The target is a putative Zn-dependent protease (DUF2268) from Pseudomonadota.

Target sequence: MDAWTLHWLEASGSLAELRSDLIGEFDAAYKTVSRLIPPPRLDVLIQRLPGETIPEMGLLGRAYRSTIFSMTLDPDNPNLLPSLRTGTLHRQIVHEVHHCLRIAGPGYGWTLGEALVSEGLAGQFVRHLLGKRPRALGERRYPRRSSSFPGRPEDP

Starting binder sequence: MNLILILRMYRDSRDEEITEEELDAAKFLFEDEGYDVEEDDTYVTFRVDTPDGSFTLIYNKQTNRLRLID

All structures and binding effects here are computed estimates, and none has been tested experimentally.

The first mutant changes binder Glu21 to Asp and Arg47 to His, and if tested it should come out behind its parent, the starting design. Position 21 loses a faint contact with target Val117. His47 keeps target Phe149 and rests against target Arg144 without the former charge repulsion. That apparent relief does not rescue the pair, and neither replacement can be blamed alone.

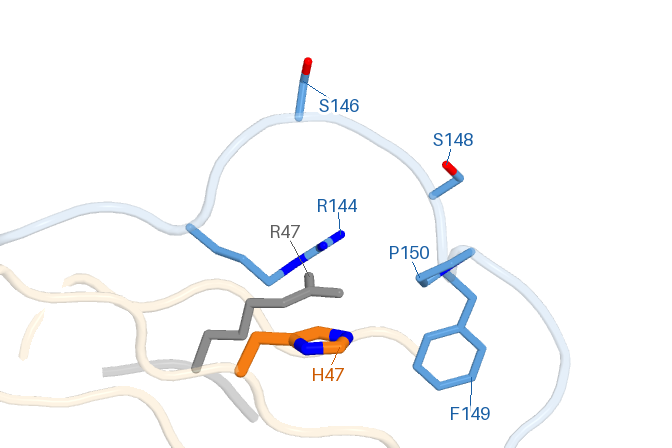
Binder Arg47 to His near target Arg144 and Phe149, with the old side chain gray, the new one orange and target residues blue. Throughout, dashed lines are the polar contacts of just the one model drawn; only those that persist from model to model count as bonds in the text.

With binder Ile58 changed to Ala, the complex is predicted to form less readily. Neither side chain has a lasting target contact, so the cost may lie in poorer support for the binder's own fold around strand 4.

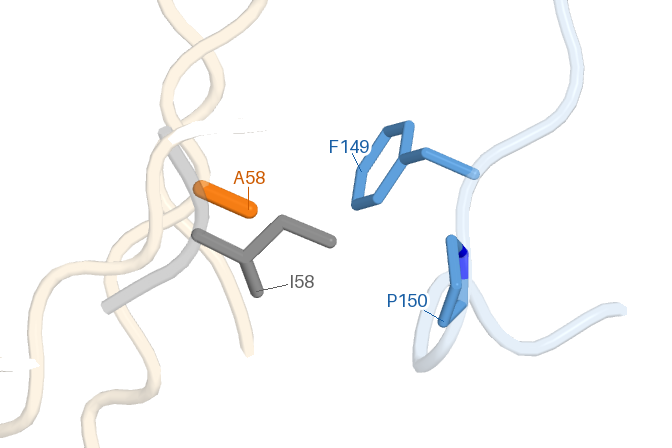
Binder Ile58 to Ala, with target Phe149 and Pro150.

Modeling places binder Ile6 to Val about level with the parent, which is kept. In helix 1, the shorter valine still meets target Glu119 but no longer target Ala115, and the binder shifts. A smaller nonpolar group seems tolerable here.

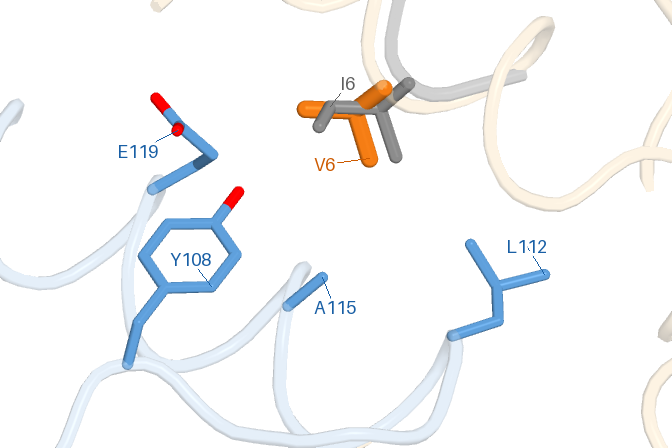
Binder Ile6 to Val, with target Ala115 and Glu119.

The binder's Leu66 to Tyr mutant is expected to bind less tightly than the parent. On strand 5, leucine only grazes target Leu112 and Leu116. Tyrosine settles against Leu112, but binder Glu16 loses its packing and hydrogen bond there, suggesting that the ring disturbs a more useful contact.

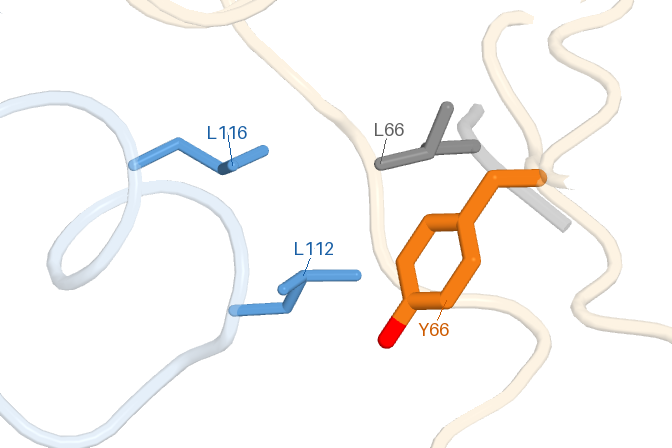
Binder Leu66 to Tyr, with target Leu112 and Leu116.

Changing binder Ile6 to Lys hurts predicted binding severely. Lysine hydrogen-bonds to target Tyr108 but leaves target Ala115, and binder Met1 loses its backbone hydrogen bond to target Glu119 as the binder moves. A charge probably fits poorly in this partly nonpolar site.

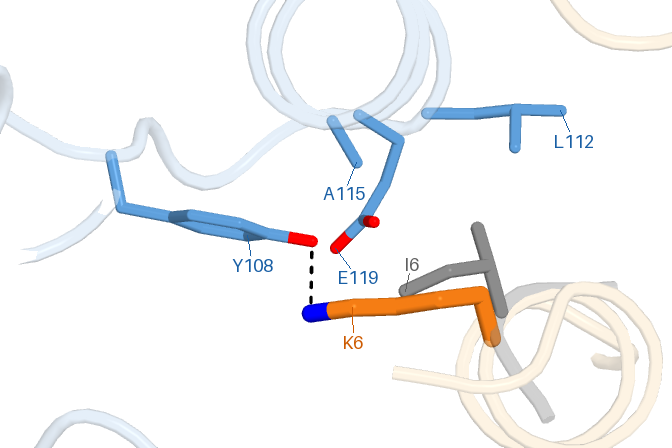
Binder Ile6 to Lys, with target Tyr108, Ala115 and Glu119.

If binder Phe30 to Glu and Tyr35 to Phe are tested together, they should fall far behind the parent. Phe30 on helix 2 brushes target Leu116, while loop residue Tyr35 has no consistent target contact. The mutant cannot be placed reliably on the target. Charging a hydrophobic position may disrupt the fold, but the replacements are not modeled separately.

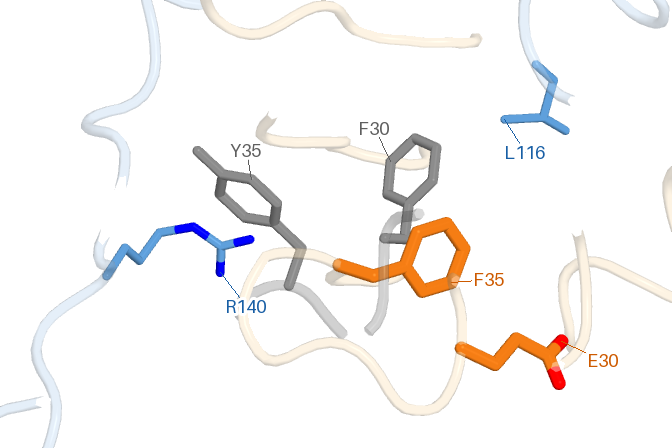
Binder Phe30 to Glu and Tyr35 to Phe, with target Leu116 and Arg140.

With binder Ile6 changed to Glu, the complex is expected to form less readily. Like lysine, glutamate trades target Ala115 for a hydrogen bond to target Tyr108, and it also brings a negative charge close to target Glu119. With both charges disfavored and valine tolerated, position 6 appears to want a nonpolar side chain.

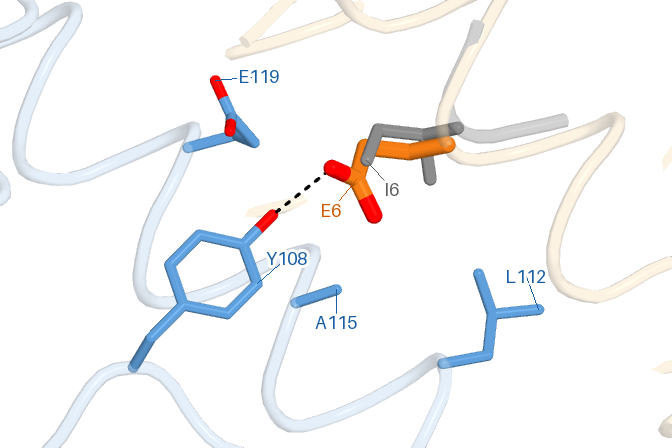
Binder Ile6 to Glu, with target Tyr108, Ala115 and Glu119.

The calculation places binder Glu22 to Leu below the parent. This helix 2 glutamate lies against target Gly113 and Val117, near the like charge of target Glu114. Leucine removes the repulsion but keeps only Val117. The binder shifts and its Met1 and Tyr10 lose hydrogen bonds, which may outweigh the new ones formed elsewhere.

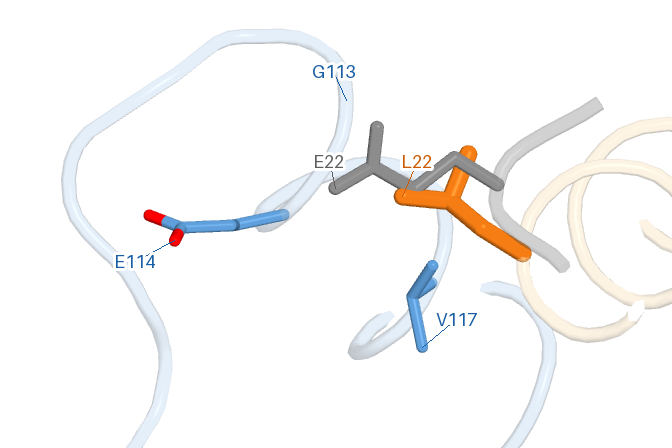
Binder Glu22 to Leu, with target Gly113, Glu114 and Val117.

The mutant combining binder Glu22 to Gln and Glu38 to Asp is predicted to bind about as well as the parent, and is not carried forward. Glutamine sheds the charge while holding both target Gly113 and Val117. On strand 2, Asp38 gains a salt bridge to target Arg144, where glutamate had no regular partner. Both look favorable, so the contacts do not readily explain the tie.

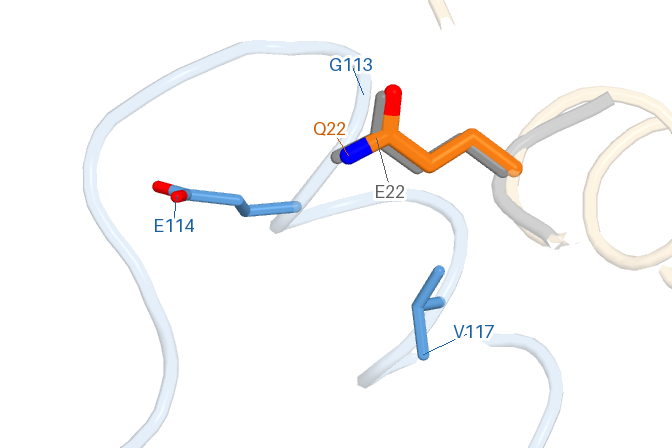
Binder Glu22 to Gln, with target Gly113, Glu114 and Val117.

Changing binder Glu39 to Met and Thr45 to Ala hurts computed binding. Neither original residue, on strands 2 and 3 respectively, engages the target consistently, and of the new ones only Ala45 does, meeting target Phe149. Meanwhile binder Glu16 loses its hold on target Leu112, as it does in the Tyr66 mutant, a plausible source of the cost.

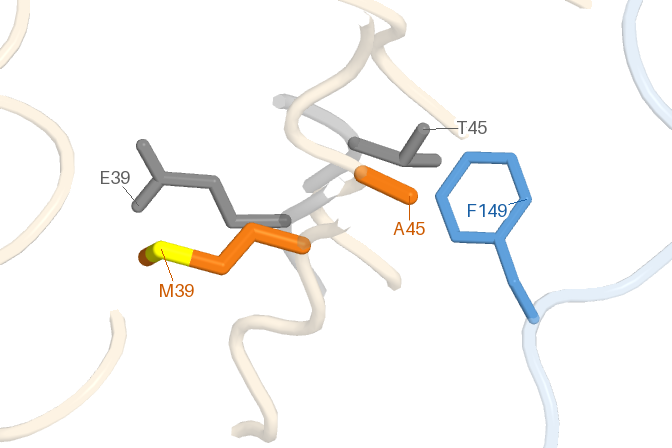
Binder Glu39 to Met and Thr45 to Ala, with target Phe149.

If binder Asn2 to Arg and Thr45 to Ile are tested together, they should come out ahead, and this mutant becomes the parent. In the N-terminal loop, Arg2 keeps asparagine's contact with target Ile54 and adds a salt bridge to target Glu56, while position 45 still lacks a stable partner. The binder shifts, giving up Met1's hydrogen bonds to target His95, Glu96 and His99. In exchange, binder Ser13 meets target Thr111 and Leu112, and binder Glu16 hydrogen-bonds to Thr111. The charge pairing or the new seating may explain the gain, but neither replacement is isolated.

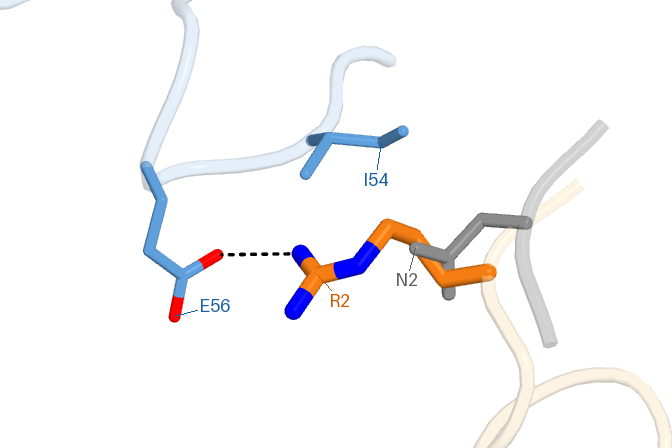
Binder Asn2 to Arg, with target Ile54 and Glu56.

With binder Glu16 changed to Val and Arg67 to Lys, the complex is predicted to form far less readily. From strand 1, Glu16 hydrogen-bonds to target Thr111 and to the backbone of target Leu112 and Gly113. These lie at the start of a helix, where exposed amide groups typically welcome a carboxylate. Valine's side chain cannot make such bonds and drops out of the interface. Position 67, on strand 5, merely gains a glancing contact with target Asp155, so the loss of Glu16 is the likelier cause, though unproven.

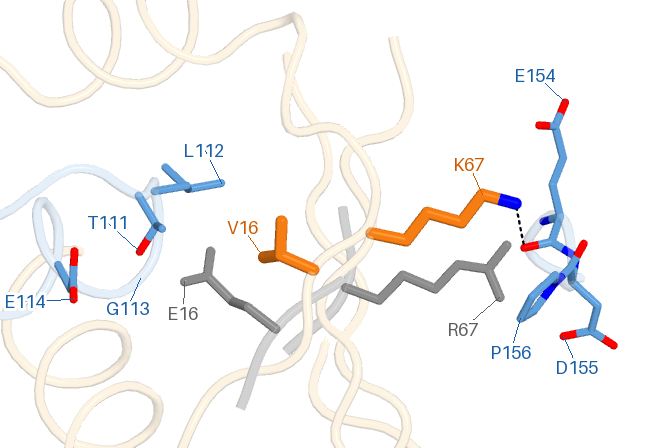
Binder Glu16 to Val and Arg67 to Lys, with target Thr111, Leu112, Gly113 and Asp155.

Modeling puts binder Leu57 to Met roughly level with the parent, which stays. Leucine on strand 4 rests against target Leu112, whereas methionine only skims it. The binder moves, losing some contacts and finding others at target Ile54, Gly113 and Val117, and these changes may cancel.

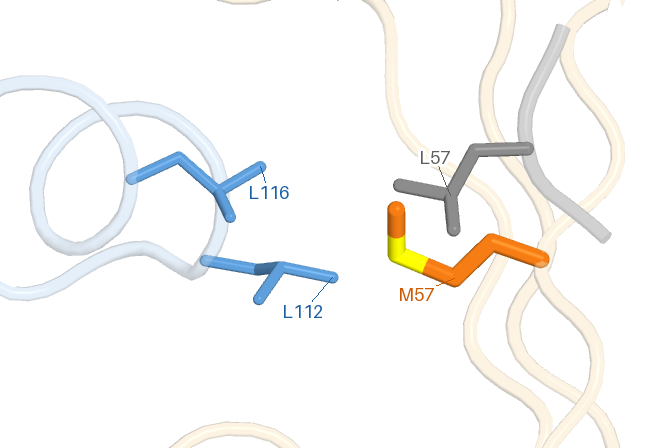
Binder Leu57 to Met, with target Leu112 and Leu116.

The binder's Ala26 to Ile mutant is expected to bind more tightly than the parent, and takes its place. From helix 2, alanine scarcely reaches target Leu116, while isoleucine presses against both Leu116 and Val117. Binder Ile18 also gains a contact with target Gly113. The larger side chain probably fills spare room over this hydrophobic patch, and as the sole replacement it earns the credit.

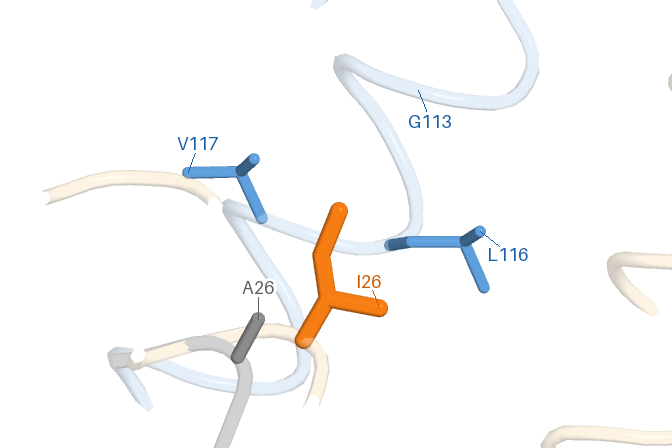
Binder Ala26 to Ile, with target Gly113, Leu116 and Val117.

Changing binder Glu22 to Ile sharply weakens predicted binding. Both side chains touch target Val117, but the binder shifts, so that its Ser13 no longer lies against target Leu112, nor its Glu16 and Ile18 against target Gly113. Leucine also fares poorly here, while glutamine is tolerated in a pair, so a polar residue may help keep the binder seated.

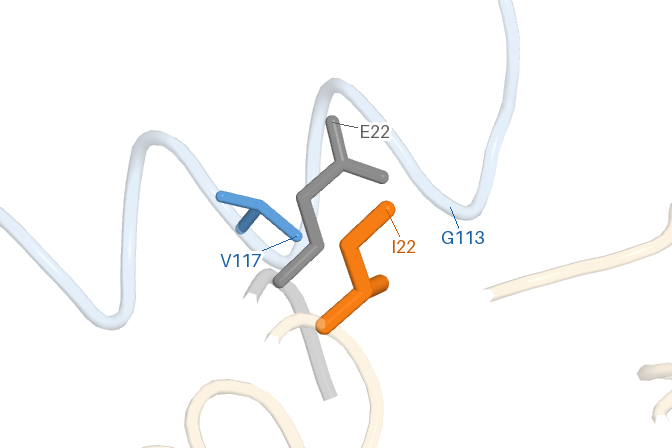
Binder Glu22 to Ile, with target Gly113 and Val117.

If binder Ala25 to Tyr is tested, it should come out about even with the parent, which is retained. This helix 2 alanine fits against target Val117, Gly120 and Leu121. Tyrosine keeps Leu121 and reaches target Gln124 but gives up the other two as the binder moves. The added bulk seems only to exchange one surface for another.

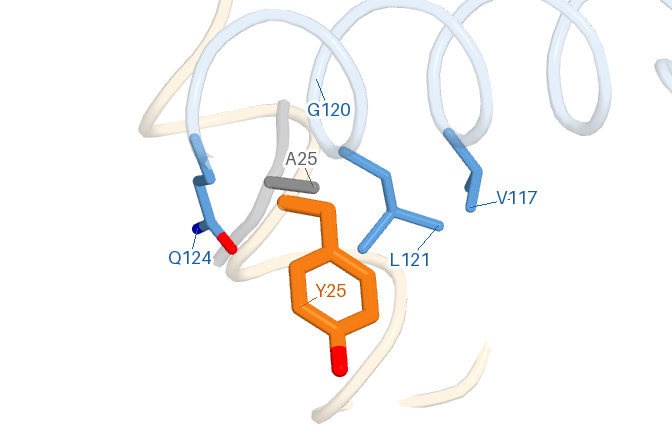
Binder Ala25 to Tyr, with target Val117, Gly120, Leu121 and Gln124.

The best design carries Asn2 to Arg, Ala26 to Ile and Thr45 to Ile. It is predicted to bind far better than the starting design, and its interface is modeled with confidence.

Final binder sequence: MRLILILRMYRDSRDEEITEEELDAIKFLFEDEGYDVEEDDTYVIFRVDTPDGSFTLIYNKQTNRLRLID

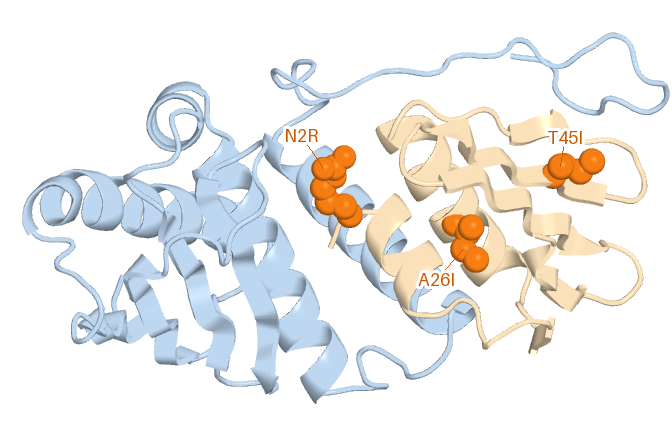
The whole final complex, with the target pale blue, the binder pale orange and the replaced side chains as orange spheres.

The predictions favor a binder that covers the target's helical surface from Leu112 to Arg127, with nonpolar side chains along it and a polar anchor at each end. Binder Ile6, Ile26, Leu29 and Phe30 gather around target Leu116, binder Tyr10 and Leu68 cover target Leu112, and binder Ala25 and Phe28 continue along the helix. At one end, binder Glu16 supplies a carboxylate to target Thr111 and the Gly113 backbone. At the other, binder Asp32 pairs with target Arg127. Binder Arg2 lies against target Ile54, although its salt bridge to Glu56 is absent from the final model.

The models favor isoleucine over alanine at binder position 26 and suggest keeping position 22 polar. They argue against a charge at position 6, a tyrosine at 66 and trimming Ile58 to alanine. With less certainty, since the evidence comes from paired replacements, they also warn against charging position 30 or removing the carboxylate at 16.